# Mutating a nanobody against a Flavobacterium DUF7716 protein

The starting design is a 119-residue nanobody that sits against a DUF7716 domain-containing protein from Flavobacterium, using all three CDRs and a little framework. Every structure and binding effect here is computed, and none is measured.

Target sequence (possibly one domain of the protein): MPDFKNKTWVLSDFVPFVQAKKDRALTYDSNYYYSVYVPDHIDSLSAEMTVYIGDTSEIDDDDNEIYPPDVLEMNFWFGYSCDNFQDVIDLATKQNPNVSISQIVDCLNHYSQYDDFLDIN

Starting nanobody: QVQLVESGGGLVQAGGSLRLSCAASGSIKNLVSKGWYRQAPGKQRELVATIFLNGSTYYADSVKGRFTISRDNAKNTVYLQMNSLKPEDTAVYYCRHRSQYLDRRYEYWGQGTQVTVSS

Structure prediction before any mutation:
Amino acid sequence: MPDFKNKTWVLSDFVPFVQAKKDRALTYDSNYYYSVYVPDHIDSLSAEMTVYIGDTSEIDDDDNEIYPPDVLEMNFWFGYSCDNFQDVIDLATKQNPNVSISQIVDCLNHYSQYDDFLDIN
Amino acid sequence: QVQLVESGGGLVQAGGSLRLSCAASGSIKNLVSKGWYRQAPGKQRELVATIFLNGSTYYADSVKGRFTISRDNAKNTVYLQMNSLKPEDTAVYYCRHRSQYLDRRYEYWGQGTQVTVSS
């Protein structure tokens, strides 16, 4: 079990961890697959917010989404898949290696709203 | 297009009870949770209660022990039993359902029902 999963993070701490690719294995390993879960009452990400990095939802026989128990206990819900989360952060960093956490959060929020990458030049 | 319709609001004296209902006009696929929010005049909308598909529940601290969320899946209805009502519970109460498909989140909101608790 990767140490970064099944716990909360401050988003501004987790983003550099993802930039360093510490959330990825050298070869495919399903234990590294995750979702980013967010608090119930927010419409967008902020650098200072708490997120939960946990397993993806399970699908029941009626095609309903069953979140991890810790997510339910906190009343969190889905925010980002790891694939999209990683792609947005990697692209922002490629565009500008000195990109700020605030700019990366802007890119994440833009992608969530528009399904499109934000240019940060 | 699914519509959520709340009912059961009204005027009640402090210490009294009300039961809110929220009926959905159709089925929502990939359901995550059902819940209740409220908004008092001049305040932000706040969470009251959530029920998840496995039956587990979550309550705001201000209503724990007084309010109970429940559901009847056959009727596509979620309920909020409100006991020991206080003037501070006066608000418009909104039903909300949430679903997720792949990387997309969906919210469905009712138009709200007024609850007024007199002292």
């Amino acid at each position: 079990m990767p140490d970064f999963k099944n716990k909360t993070w401050v988003l501004s701490d987790f983003v550099p961890f993802v930039q360093a690719k510490k959330d990825r294995a050298l070869t495919y390993d399903s234990n590294y697959y995750y979702s980013v879960y967010v608090p119930d009452h927010i419409d967008s990400l902020s650098a200072e917010m708490t997120v939960y990095i946990g397993d993806t939802s399970e699908i029941d026989d009626d095609d309903n989404e069953i979140y991890p128990p810790d997510v339910l206990e906190m009343n969190f819900w889905f925010g980002y898949s790891c694939d999209n989360f990683q792609d947005v952060i990697d692209l922002a960093t490629k565009q500008n290696p000195n990109v700020s956490i605030s700019q990366i959060v802007d890119c994440l929020n833009h992608y969530s709203q528009y399904d499109d990458f934000l240019d940060i030049n | 297009q699914v519509q959520l319709v709340e009912s059961g609001g009204g005027l009640v004296q402090a210490g009294g009870s009300l039961r809110l209902s929220c009926a959905a006009s159709g089925s929502i696929k990939n359901l995550v949770s059902k819940g209740w929010y409220r908004q008092a005049p001049g305040k932000q909308r706040e969470l009251v209660a959530t029920i998840f598909l496995n039956g587990s529940t979550y309550y705001a601290d201000s209503v724990k022990g007084r309010f109970t969320i429940s559901r009847d899946n056959a009727k596509n209805t979620v309920y909020l039993q409100m006991n020991s009502l206080k003037p501070e519970d006066t608000a418009v109460y909104y039903c909300r359902h949430r679903s997720q498909y792949l990387d997309r989140r969906y919210e469905y909101w009712g138009q709200g029902t007024q609850v007024t608790v007199s002292s």

Numbering is sequential along each chain, with no antibody scheme. The binder's CDR1 lies along target D63 to Y67, and its CDR2 reaches target N64 and L72 to N75. CDR3 covers the target's aromatic Y67, W77 and F78, while binder R96 and R98 form salt bridges with target D40. Each variant is built on, and compared with, the best design so far: the incumbent.

## The aromatic patch and the D40 loop

Taken together, T to Y at position 50, F to W at position 52 and Q to W at position 100 are predicted to bind less tightly than the incumbent. Binder Y50 trades a hydrogen bond to target N75 for contact with D40 and H41, while W52 leaves target L72 and bonds to the N75 backbone. Binder W100 touches more of the aromatic patch but loses the hydrogen bond to target Y67. Elsewhere, binder R105 loses its bond to the target F78 backbone and binder E107 nears the like-charged target D43. The added bulk may not repay these costs.

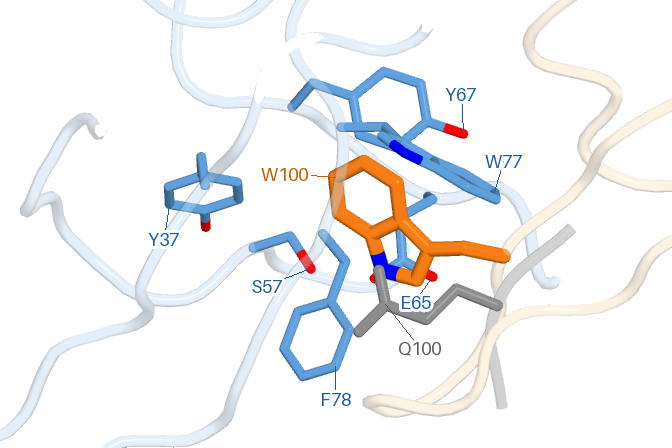
Q to W at position 100 beside target Y67, W77 and F78, with the old side chain gray, the new one orange and target residues blue. Throughout, dashed lines are the polar contacts of just the one model drawn; some don't hold up in repeat predictions, and the text doesn't count them.

Predicted binding under R to G at position 98 and E to L at position 107 is severely impaired. The model cannot place this variant reliably, so only the old contacts can guide us. Binder R98 holds target D40 by a salt bridge and a backbone hydrogen bond, and both it and E107 rest against target W77. Glycine offers none of this, making position 98 the likelier culprit.

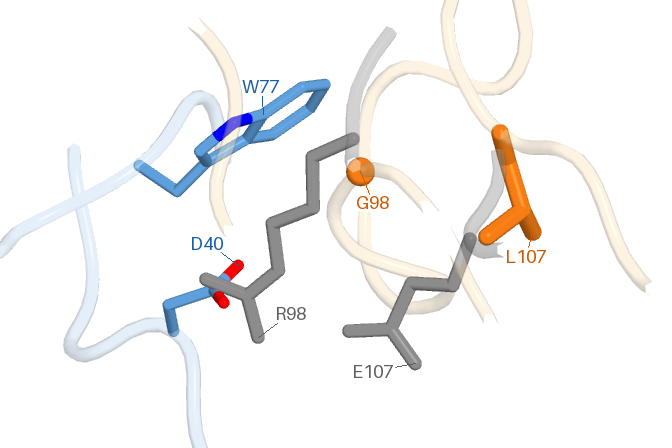
R to G at position 98 and E to L at position 107, with target D40 and W77.

The variant with R to F at position 98, R to N at position 104 and E to Y at position 107 behaves in prediction as a badly compromised binder. No dependable complex emerges. Aromatic rings might suit target W77, but phenylalanine cannot replace the charge pairing with target D40. Binder R104 only grazes target D115, so it has little contact to lose.

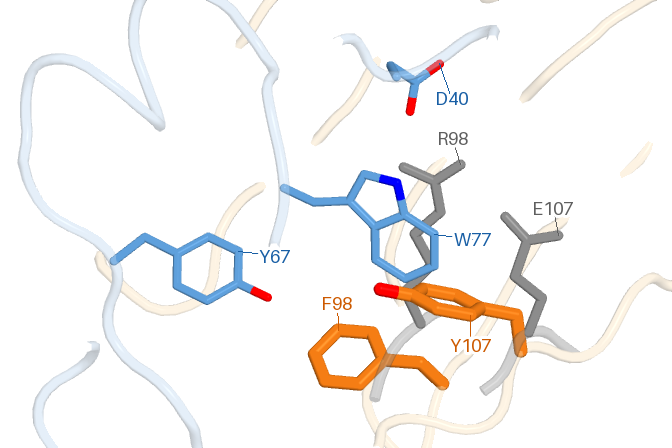
R to F at position 98 and E to Y at position 107, overlaid on the earlier pose near target D40, Y67 and W77.

Mutate L to N at position 31 and R to F at position 105, and expected binding is greatly diminished. The new placement is uncertain. Binder L31 bonds to target N64 and E65 through its backbone, which asparagine could also do. Binder R105 lies against target W77 and F78 and bonds to the F78 backbone, and a phenylalanine side chain has no donor for that bond. Either mutation could be responsible.

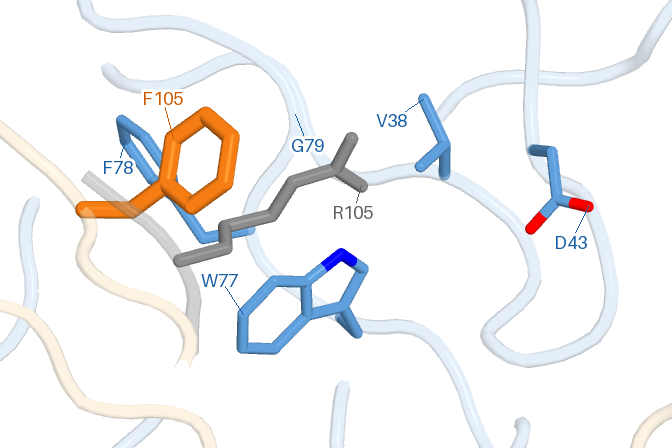
R to F at position 105, with target W77, F78 and G79.

## CDR1, CDR2 and the flanks of CDR3

As for L to F at position 31 with F to N at position 52, predicted binding suffers badly. The model settles on no clear arrangement. The mutations put a ring beside the backbone bonds to target N64 and E65, and remove the one resting on target L72 and N75. Their effects cannot be separated here.

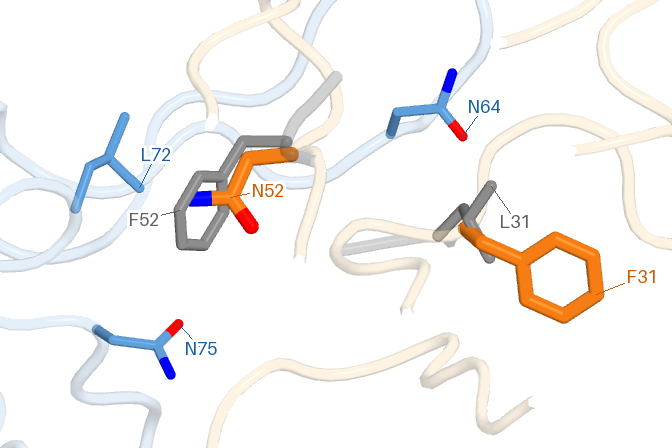
L to F at position 31 and F to N at position 52, overlaid on the earlier pose near target N64, L72 and N75.

V to F at position 32 and R to W at position 98: modelled binding deteriorates sharply against the incumbent. Without a trustworthy structure, I can only suggest that phenylalanine crowds the spot where binder V32 meets target E65 and Y67. Tryptophan, meanwhile, is another neutral replacement for the arginine paired with target D40.

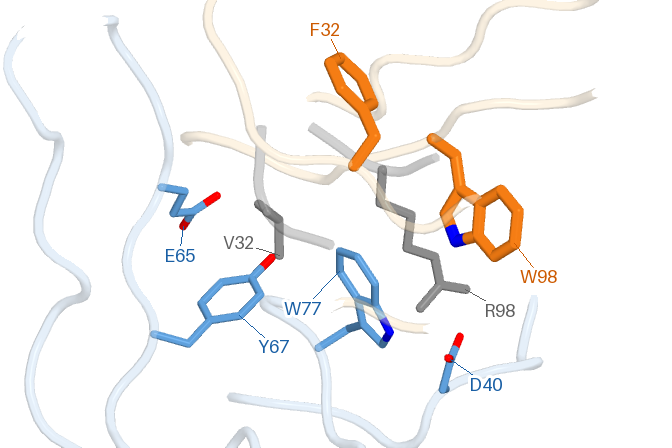
V to F at position 32 and R to W at position 98, with target D40, E65, Y67 and W77.

Combined, L to M at position 102, D to Y at position 103 and R to Y at position 105 may well bind far less tightly than the incumbent, by prediction. The docking is unresolved. All three original residues touch target F78, though L102 only lightly, and binder D103 also hydrogen-bonds to target N84. The tyrosines may be hard to fit together around one target ring. All these variants are dropped, leaving the starting design as incumbent.

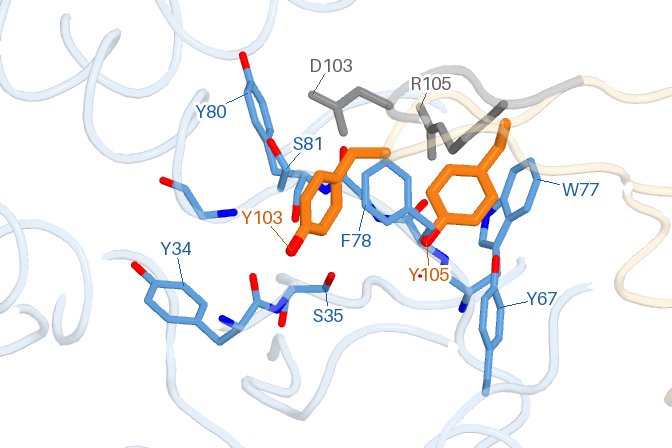
D to Y at position 103 and R to Y at position 105, overlaid on the earlier pose near target W77, F78 and S81.

Predicted binding under N to L at position 54 and Q to T at position 100 is improved. Binder N54 only brushes target L72, whereas leucine settles against L72 and E73, a sensible match for a greasy spot on a helix. Binder T100 keeps the hydrogen bond to target Y67 with a shorter side chain, and exchanges contact with F78 for W77. Binder N30 and Y101 also gain contacts with target E65, and binder L102 reaches target I59. Neither mutation can claim sole credit, and both enter the new incumbent.

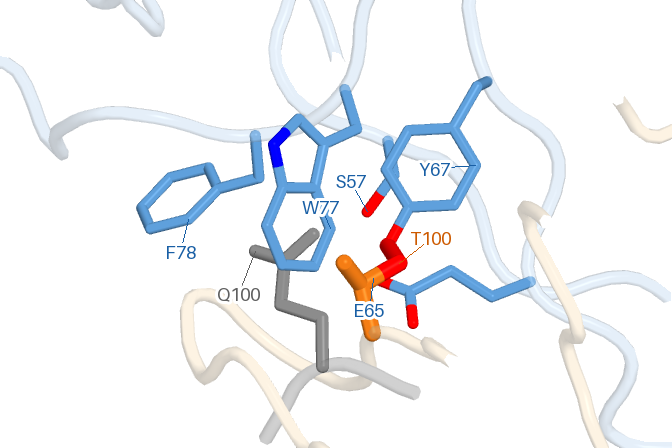
Q to T at position 100, with target E65, Y67, W77 and F78.

## Around target L72, N75 and F78

The variant with L to I at position 53 and R to K at position 105 comes out of the prediction as a much weaker binder. Binder L53, which lies against target L72 in the incumbent, gives way to an isoleucine touching N64 instead. Binder K105 stays against target W77 and F78 but lacks arginine's bond to the F78 backbone. These modest changes do not fully explain so large a drop.

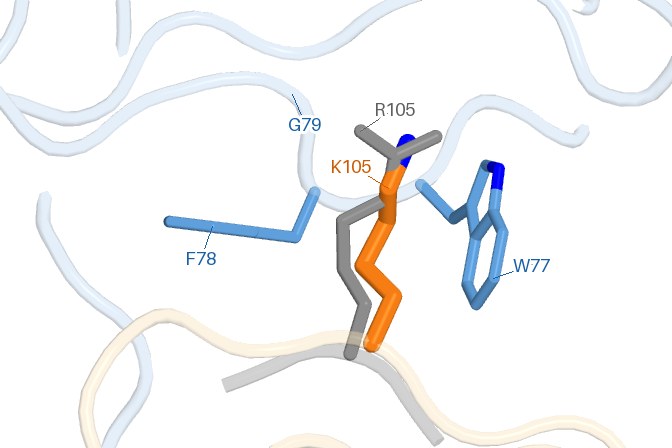
R to K at position 105, with target W77, F78 and G79.

Mutate S to D at position 56, Y to L at position 101 and D to A at position 103, and computed binding is strongly diminished. No reliable complex is found. In the incumbent, binder S56 hydrogen-bonds to target N75, Y101 bonds to target D63 and E65, and D103 touches target F78. Leucine cannot supply tyrosine's hydroxyl, and D56 brings negative charge toward an already acidic target. Either could contribute.

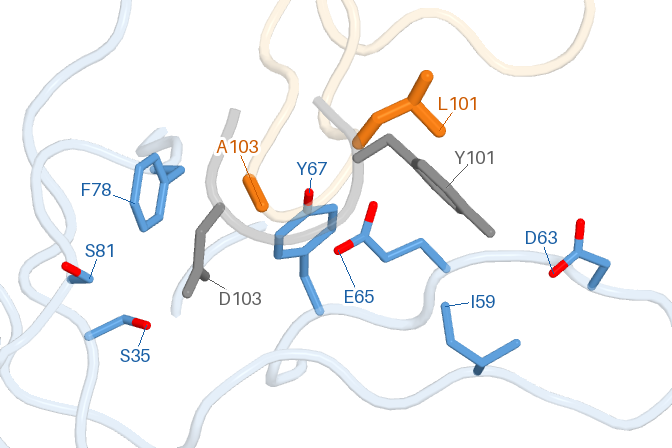
Y to L at position 101 and D to A at position 103, overlaid on the earlier pose near target D63, E65 and F78.

With V to Y at position 32 and S to L at position 99, predicted binding suffers heavily. The binder's position becomes doubtful. Binder V32 now rests against target W77, and S99 just reaches that ring, so enlarging both may overfill the space. This fits the earlier phenylalanine at position 32, though neither variant tests that position alone.

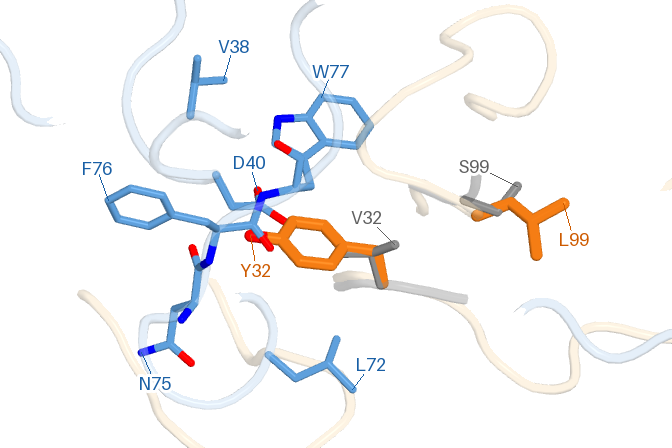
V to Y at position 32 and S to L at position 99, overlaid on the earlier pose near target D40, N75 and W77.

K to N at position 29, S to Y at position 33 and D to L at position 103: expected binding falls far below the incumbent's. Again, no arrangement is convincing. Binder K29 skims target D62 to N64, S33 hydrogen-bonds to target D40, and D103 meets target F78. Losing a positive charge near the acids may hurt, as may putting a large ring where serine fits. The incumbent stands.

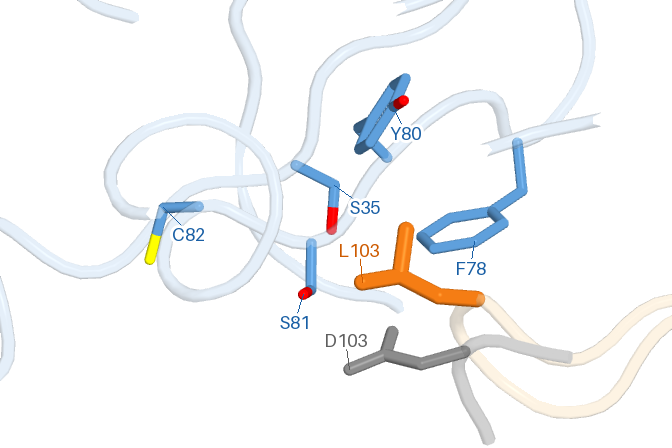
D to L at position 103, overlaid on the earlier pose near target F78, Y80 and S81.

Taken together, F to N at position 52, L to I at position 53 and R to K at position 105 are predicted to bind more tightly than the incumbent. Binder F52 merely leans against target D40 and N75, while N52 hydrogen-bonds to N75 and the L72 backbone. Binder I53 stays on target L72, and K105 keeps the aromatic contacts without the backbone bond. Binder K29 gains a bond to the target D63 backbone, while S56 loses its bond to target N75.

Only N52 separates this variant from the unsuccessful I53 and K105 pair, so it makes the difference in this background, perhaps by securing CDR2. Context seems to matter, since N52 fares poorly alongside F31 in the starting design. All three mutations are carried forward.

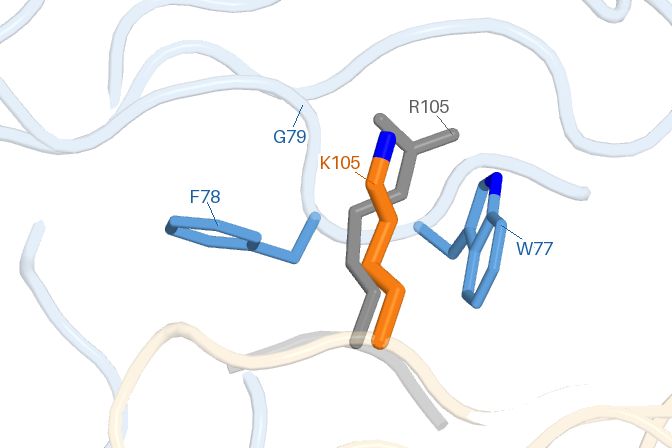
R to K at position 105 in this variant, with target W77, F78 and G79.

## The helix contact and the acidic surface

Modelled binding under L to F at position 54, R to T at position 96 and L to V at position 102 is severely impaired. The model gives no firm placement. Binder L54 fits against target L72 and E73, where a rigid ring may sit less well. Binder R96 now makes only marginal contact with target D40, as does L102 with I59 and E65, although the arginine's charge could still help at a distance.

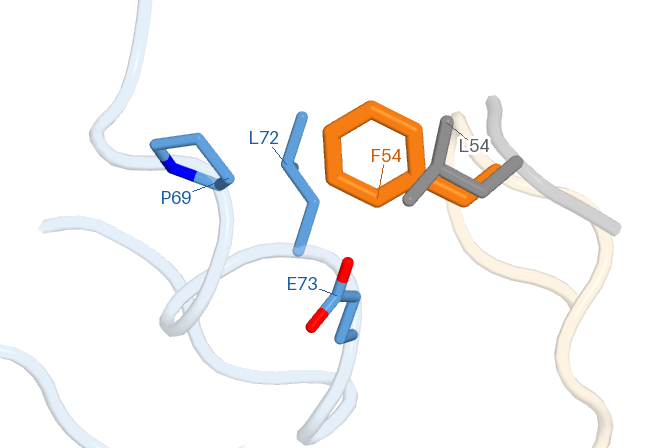
L to F at position 54, overlaid on the earlier pose near target P69, L72 and E73.

The variant with N to S at position 30 and R to E at position 98 is predicted to be a far poorer binder. Its geometry cannot be trusted. Binder N30 touches target N64 and bonds to the E65 backbone, which serine may be too short to reach. Binder R98 now bridges to both target D40 and D43, so glutamate would likely turn attraction into repulsion.

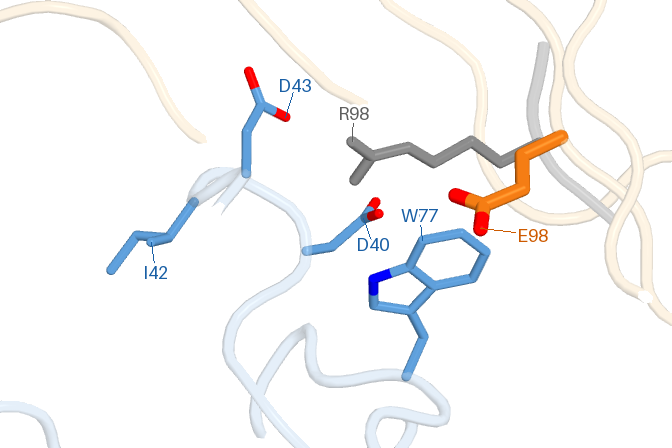
R to E at position 98, overlaid on the earlier pose near target D40, D43 and W77.

Mutate S to H at position 56, Y to H at position 58 and K to W at position 105, and predicted binding is diminished. Binder H56 turns a glancing contact into hydrogen bonds with target E73. Binder H58 keeps tyrosine's contact with target H41, and W105 keeps lysine's with target W77 and F78. The contacts do not explain the decline, although the lost positive charge might. The incumbent is retained.

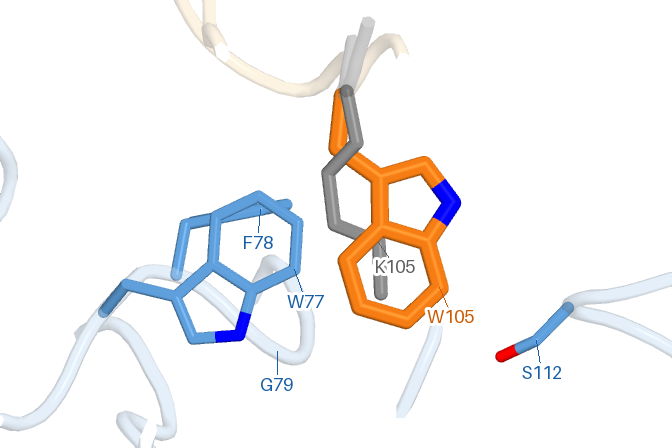
K to W at position 105, with target W77, F78 and G79.

## What the target wants

The best design overall carries N52, I53, L54, T100 and K105. It is predicted to bind far better than the start, with moderate confidence in its interface.

Final nanobody: QVQLVESGGGLVQAGGSLRLSCAASGSIKNLVSKGWYRQAPGKQRELVATINILGSTYYADSVKGRFTISRDNAKNTVYLQMNSLKPEDTAVYYCRHRSTYLDRKYEYWGQGTQVTVSS

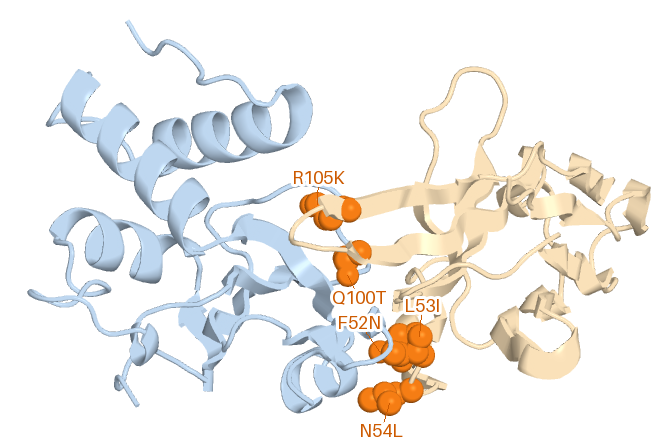
The whole final complex, with the target pale blue, the binder pale orange and side chains that differ from the start as orange spheres.

The predictions favor arginine at binder position 98, pairing with target D40 and D43 while lying against W77. Every variant replacing it fares far worse, though each carries other mutations too. Around the target's aromatic patch, they favor compact V32, a small hydrogen-bonding T100, and a long, positive side chain at 105. In CDR2, they favor polar N52 for target N75 and the L72 backbone, beside aliphatic I53 and L54 against the helix. Binder K29, N30 and Y101 supply hydrogen bonds along target D62 to E65, and S33 bonds to target D40.

The predictions argue against removing positive charge or adding acids near this acidic surface, and against answering its aromatic rings with more rings. They also favor judging mutations in context, since the same pair can lose in one variant and belong to the best design once a neighbor changes.